# Side-chain replacements in a minibinder against a Linum S-protein homolog

The target was an S-protein homolog from Linum, possibly a single domain of a larger protein. Its binding site consisted of β-strands and adjoining loops, with both hydrophobic and charged side chains. All structures and binding outcomes described here were computed, not measured.

Target sequence: MTRSKPAVSQAKLLVTVTLATILFMARPTIQRTACVRNDLSDRILIVHCRSADDNLHAHLLDVKANISWSFNDNSELVRLTFFRCRLAVEDKRLSFNAYYQGTDIGGYDIEWSVRDDGVYLVTGDGNVESSPRQEWN

Starting minibinder, 79 residues: MKITTSNDSPDDEGVTQFEQLIRIVDEFGSIPTLRALAVESEASDDELFEAFERLAKKKGAKDPRRAAREKLALVRRAR

Modelled complex:
């Protein structure tokens, strides 16, 4: 059934890698957090964010609620980290890029404020941009 | 990846379960909201039907399967 490899102890180490203690051997990586907040006046917000590698699935946000997730920039091979979010409020739709590796938005903690007229970036210094990055369709 | 939701409600089931999503939207949302949720949840017609049937049973519907079929038809109609 199991094939014994010369790396049986390495296989055990690999199996325990999910302990998140792999950092014992890891090099520093840039960890980021993205957040989408429902700042609508009185509506439930449907949020579905995804990247090439991760599907965050649909989430319902009550007014004043948020969803946040942590990730690392891709280090080597190829695809820059990119999250795109789809938003829905009743018949209205809005899609926007929540994070694109290599762009300078908001530092390490990226926050998006979803309002009645669109989605706003909240920068790392706490300022809310004066106009939305994307409006509702 | 770690995903965290923040709700004012203490029962933060974070809408990680499809049935919970449907219940919340049915109580507070509209047919357009349910259509959007059906799309974004990537639910099949069977999954929607089962969720709507359970909701109809919880609401005391006389014919939960019929109520579920009617709700599914409303949600899947073209805009």
């Amino acid at each position: 059934m199991t094939r014994s490899k010369p790396a049986v102890s390495q296989a055990k180490l690999l199996v325990t890698v999910t302990l998140a203690t792999i950092l014992f051997m890891a090099r520093p990586t840039i960890q980021r957090t993205a957040c989408v907040r429902n700042d609508l006046s009185d509506r439930i917000l449907i949020v579905h964010c995804r990247s090439a590698d991760d599907n965050l699935h649909a989430h319902l946000l009550d007014v004043k609620a948020n969803i946040s997730w942590s990730f690392n920039d891709n280090s080597e091979l190829v695809r820059l980290t990119f999250f795109r979010c789809r938003l829905a409020v009743e018949d209205k739709r809005l899609s926007f890029n929540a994070y694109y590796q290599g762009t300078d938005i908001g530092g390490y903690d990226i926050e998006w404020s979803v309002r009645d007229d669109g989605v706003y970036l909240v920068t790392g210094d706490g300022n809310v941009e004066s106009s939305p990055r994307q409006e509702w369709n | 990846m770690k995903i965290t939701t923040s709700n004012d409600s203490p029962d933060d089931e974070g809408v990680t379960q499809f049935e919970q999503l449907i219940r919340i939207v049915d109580e507070f949302g509209s047919i357009p909201t349910l259509r959007a949720l059906a799309v974004e949840s990537e639910a099949s017609d069977d999954e929607l039907f089962e969720a709507f049937e359970r909701l109809a049973k919880k609401k005391g519907a006389k014919d939960p399967r019929r109520a579920a079929r009617e709700k599914l038809a409303l949600v899947r109609r073209a805009r």

The binder's N-terminal strand paired with the target's Asn66, Ser68 and Ser70 through backbone hydrogen bonds. Its first helix lay against the target's Leu60 and Ile44, while its second helix and the following loop reached His48, Arg50 and Arg86. Each variant was built on the baseline, the best design up to that point, and compared with it.

## L21P/S41I

The L21P/S41I variant was predicted to perform far worse than the baseline. The binder's Leu21, in the first helix, had rested against the target's Leu60, and Ser41, in the second, had grazed Ala58. The variant had no reliable pose. Proline may have disrupted the helix, though the bulkier isoleucine could also have been responsible.

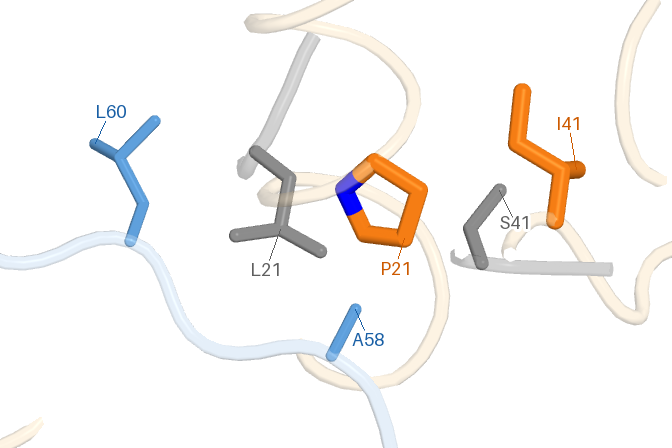
L21P and S41I near the target's Ala58 and Leu60, with old side chains in gray, new ones in orange and target residues in blue. These views use one predicted model apiece and draw its polar contacts as dashes; a bond that most other predictions lack is treated as absent in the text.

## M1H/T33L

M1H/T33L showed a large loss in predicted affinity. The binder's Met1 had nestled among the target's Asp54, Leu56, Trp69 and Phe83, whereas His1 hydrogen-bonded to Asn74. In the second helix, Leu33 contacted the target's Ile44, Ile46 and Glu90, where threonine had only brushed the last two.

The pose also shifted, and the binder's Thr4 paired with the target's Ser70 instead of Ser68. Losing methionine's hydrophobic anchor may have let the strand slip, but neither replacement was tested alone.

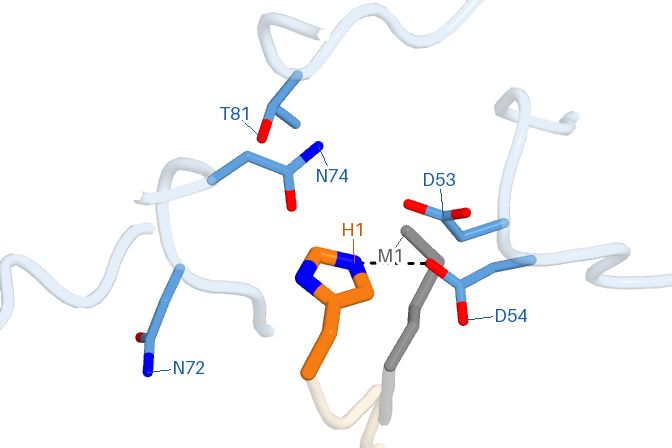
M1H near the target's Asp54, Asn72 and Asn74, with the old binder overlaid on the new pose.

## E40Q/E42D

The E40Q/E42D variant was expected to bind far less tightly than the baseline. The binder's Glu40, in the second helix, had contacted the target's Ile46, hydrogen-bonded to His48 and formed a salt bridge with Arg86. The loop residue Glu42 had touched His48 and paired with Arg50. No dependable pose emerged. Glutamine removed one charge and aspartate shortened the reach of the other, so either could have mattered.

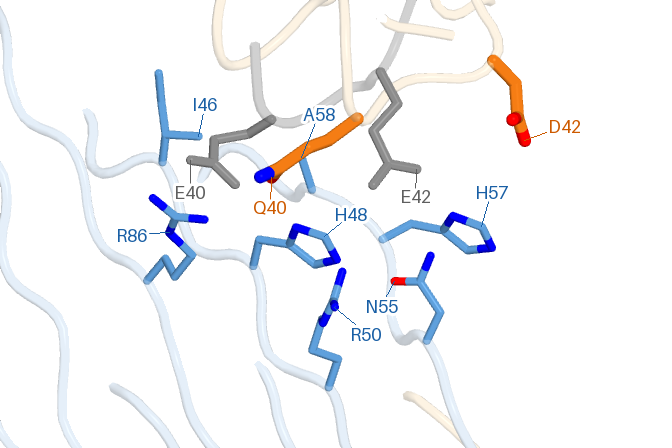
E40Q and E42D beside the target's His48, Arg50 and Arg86.

## K2M/N7Y

K2M/N7Y bound about equally well, according to the prediction. Binder position 2 kept its bond to the target's Ser70, which ran through the backbone and did not require lysine. In the loop, Tyr7 retained asparagine's contact with the target's Ala65, reached Leu61 and hydrogen-bonded to the Leu60 backbone. The added contacts brought no evident net benefit.

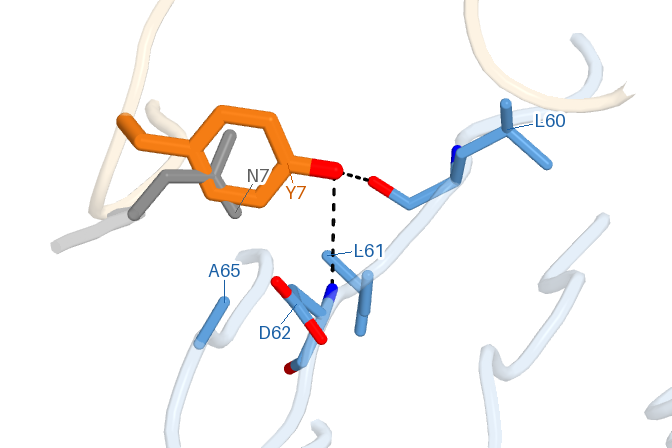
N7Y among the target's Leu60, Leu61, Asp62 and Ala65.

## E42N

Carrying E42N, the design was predicted to be a far weaker binder, and it could not be placed with confidence. Asparagine was shorter than glutamate and neutral, so it could not form a salt bridge with the target's Arg50. This single replacement suggested that the charge, the reach or both were important.

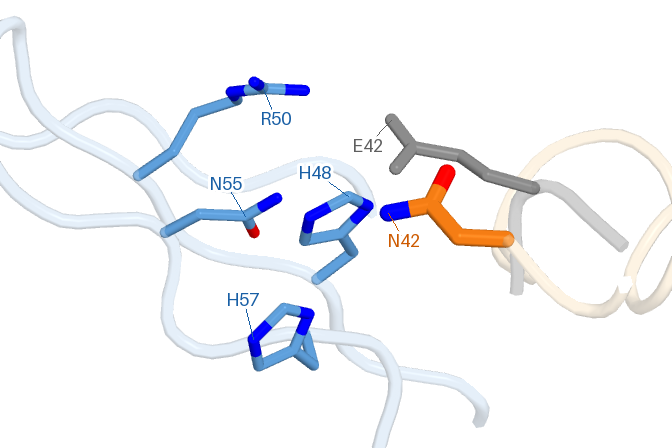
E42N near the target's His48 and Arg50, with the variant overlaid on the earlier pose.

## S6T/F28Y

Against the target, S6T/F28Y was predicted to outperform the baseline. The binder's Thr6, just past the strand, kept serine's backbone pairing with the target's Asn66, while its other hydrogen bond now went to that residue's backbone. Tyr28, in the first helix, lay against the target's Ile44 as phenylalanine had. Threonine's preference for extended conformations may have steadied the strand's end, but the gain could not be assigned to either replacement. Both were carried forward.

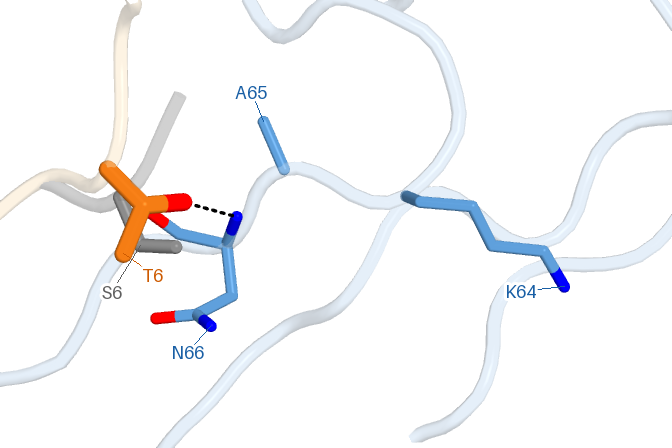
S6T beside the target's Lys64, Ala65 and Asn66.

## T4Y/E40N

T4Y/E40N gave a large drop in computed affinity, with no reliable pose. The binder's Thr4 had paired with the target's Ser68 through its backbone, which tyrosine could in principle also do. Asn40 lacked the charge for the salt bridge with the target's Arg86, making it the likelier cause, although this pair did not separate the two.

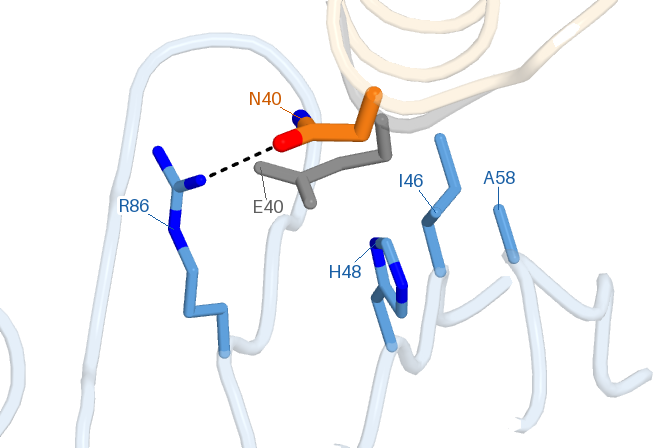
E40N near the target's Ile46, His48 and Arg86.

## E40N

With E40N alone, the binder was expected to hold the target far less tightly. Again no convincing pose emerged, so this replacement was enough to account for the preceding result. Glutamate's length and charge probably let it engage the target's His48 and Arg86 together.

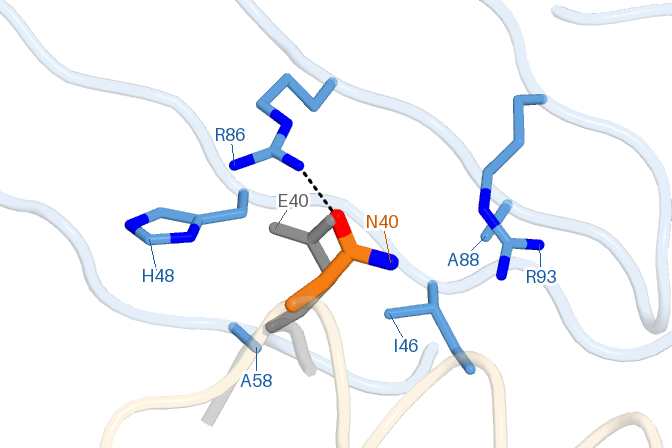
E40N with the target's Ile46, His48, Arg86 and Arg93.

## Y28F/L37K

Y28F/L37K bound far worse in the prediction, and its placement was uncertain. The binder's Leu37, in the second helix, had lightly touched the target's Ile46, Ala58 and Leu60. Since Phe28 had sat against the target's Ile44 in the starting design, a charged lysine facing this nonpolar patch was the more plausible culprit, though it was not isolated.

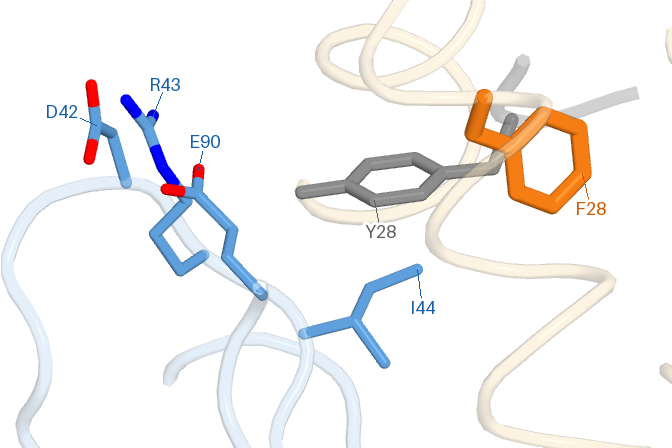
Y28F near the target's Arg43, Ile44 and Glu90.

## E42Q

Carrying E42Q, the design was probably a much weaker binder. In the baseline, the binder's Glu42 had touched the target's His48, hydrogen-bonded to Asn55 and formed the salt bridge with Arg50. Gln42 merely skimmed Arg50. Because glutamine preserved the length, this result and E42N together pointed to a need for negative charge.

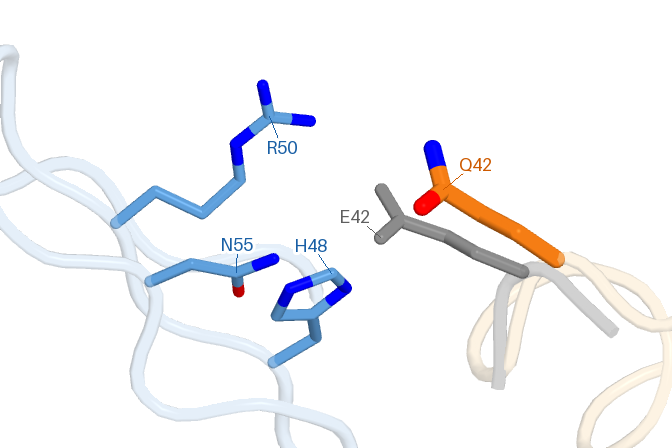
E42Q beside the target's His48, Arg50 and Asn55.

## L21N

The L21N variant was predicted to perform better than the baseline. The binder's Asn21 lay against the target's Leu60 just as leucine had, so the contacts did not explain the gain. The position evidently did not need a large hydrophobic side chain, which fitted the idea that proline, if it had done harm, had acted through the helix backbone. L21N joined the baseline.

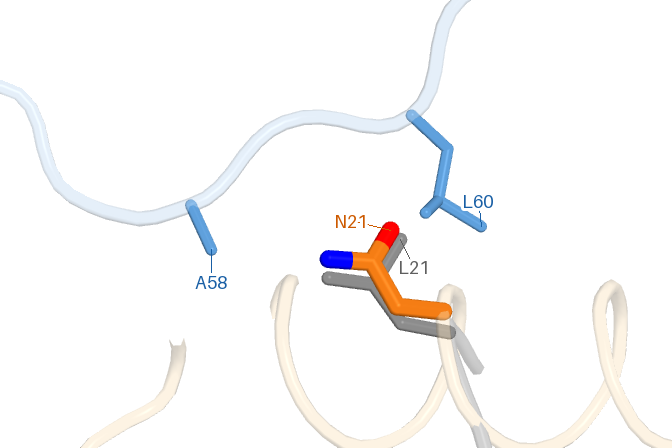
L21N near the target's Ala58 and Leu60.

## P32K

P32K showed a loss in predicted affinity. In the second helix, Lys32 kept proline's contacts with the target's Glu90 and Asp91 and added a salt bridge to Asp91. The binder's Ser30 also gained a hydrogen bond to Glu90. However, its Tyr28 lost contact with the target's Ile44, including a hydrogen bond to that residue's backbone present in the current baseline. Proline may have held the helix's start in a shape that positioned Tyr28.

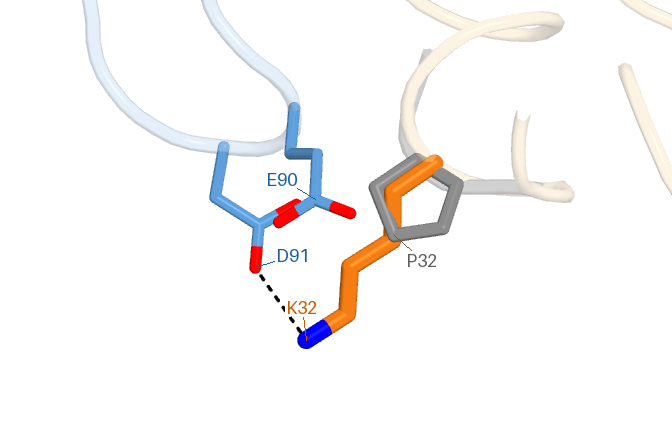
P32K beside the target's Glu90 and Asp91.

## T6L/Y28F

The T6L/Y28F variant was expected to bind much less tightly, and it yielded no trustworthy pose. Both replacements removed a hydroxyl, at binder positions that had hydrogen-bonded to the backbones of the target's Asn66 and Ile44, respectively. Either loss, or leucine's bulk, could have contributed.

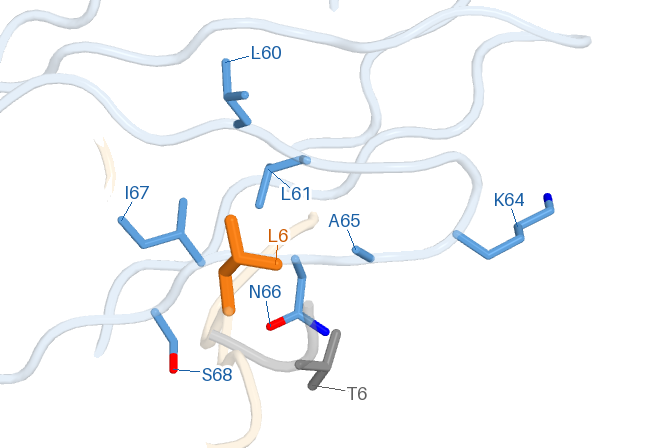
T6L near the target's Ala65, Asn66 and Ile67, with the variant overlaid on the earlier pose.

## Q17N/D46E

Q17N/D46E probably bound about as well as the baseline. In the first helix, Asn17 hydrogen-bonded to the backbone of the target's Ala58, which glutamine had only grazed. Binder position 46, in the third helix, had no persistent target contact with either side chain. The new bond did not justify keeping the pair.

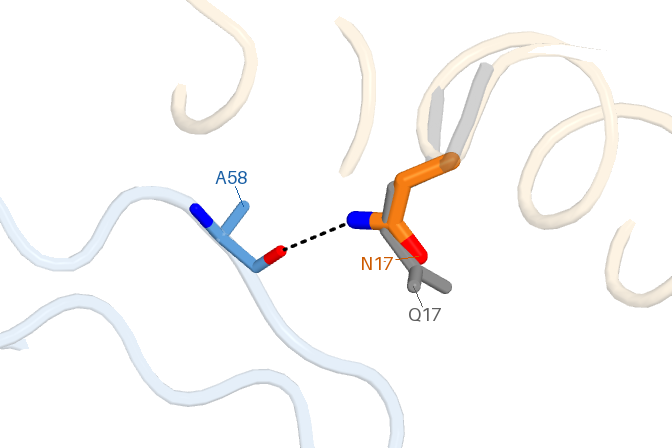
Q17N next to the target's Ala58.

## T33V/E40N

Carrying T33V/E40N, the design was predicted to be a far weaker binder, without a reliable pose. The binder's Thr33 had brushed the target's Ile46 and Glu90. The similarly sized valine did not offset the loss of Glu40, and its own effect remained unknown.

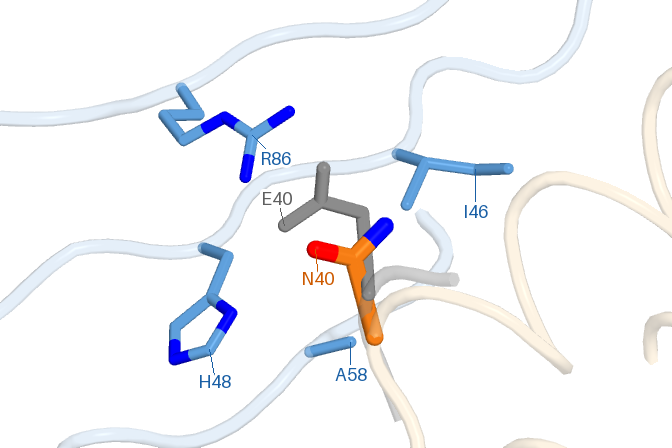
E40N near the target's Ile46, His48, Ala58 and Arg86.

## K59Q

Against the target, K59Q was predicted to perform worse than the baseline. Neither lysine nor glutamine at this third-helix position made lasting target contact, yet the binder's Tyr28 again lost its hydrogen bond and contact with the target's Ile44. An indirect effect through the binder's fold was possible, but the contacts revealed no mechanism.

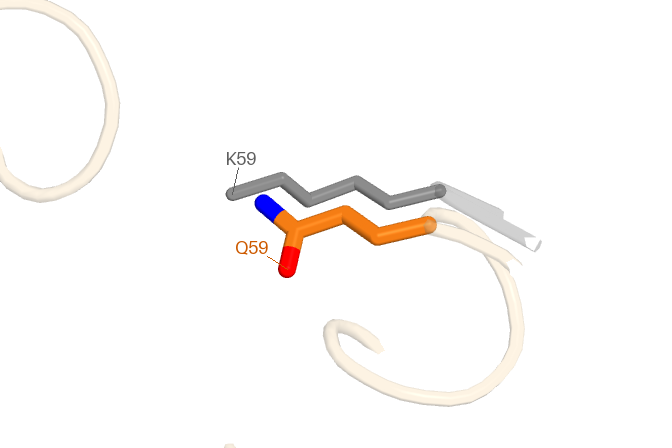
K59Q, with no target residue close enough to be drawn.

## Q17N/K58R

Q17N/K58R showed essentially no change in computed affinity. This time the binder's Asn17 made no consistent target contact, suggesting that its earlier bond to the target's Ala58 had been marginal. Arg58, in the binder's third helix, preserved lysine's charge and likewise stayed clear of the target.

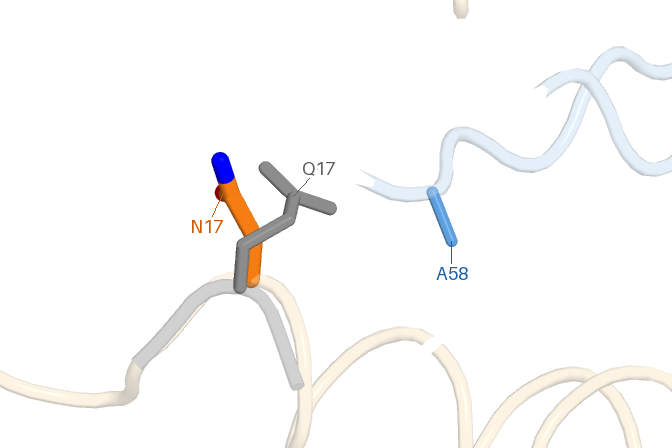
Q17N near the target's Ala58.

## The resulting design and what the target favored

The best design carried S6T/L21N/F28Y. It was predicted to bind better than the starting design, with a confidently modelled interface.

Final sequence: MKITTTNDSPDDEGVTQFEQNIRIVDEYGSIPTLRALAVESEASDDELFEAFERLAKKKGAKDPRRAAREKLALVRRAR

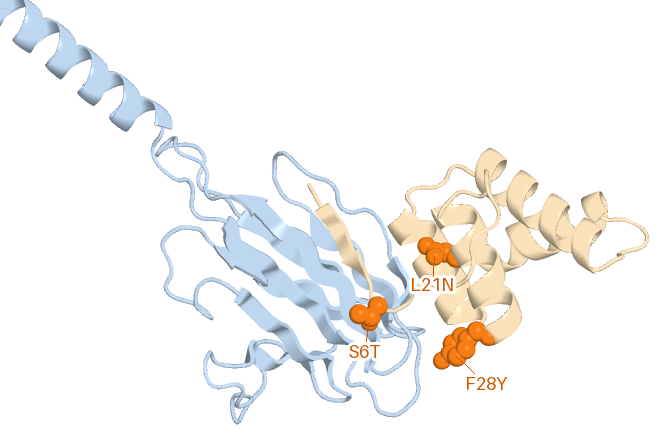
The final complex, with the target in pale blue, the binder in pale orange and side chains that differ from the start as orange spheres.

The predictions most clearly favored glutamate at binder positions 40 and 42, facing the target's His48/Arg86 and Arg50, respectively. Every variant with an amide at either position fared far worse. Aspartate at 42 was never tested alone.

They also favored an N-terminal strand paired with the target's Asn66, Ser68 and Ser70, with a hydrophobic Met1 against Trp69 and Phe83 and a small hydroxyl side chain at position 6. Around the target's Leu60, the preferred binder residues were Asn21 and the unvaried, hydrophobic Ile24 and Val25. Tyr28 supplied a ring and a hydrogen bond at the target's Ile44, contacts that were lost on replacing the binder's Pro32 or Lys59.

Proline at binder position 21, lysine at 37, histidine at 1 and leucine at 6 all looked worth avoiding, although that evidence, like the support for Thr6 and Tyr28, came from paired replacements. Extra polar contacts at positions 7, 17 and 32 brought no predicted gain in the variants that made them.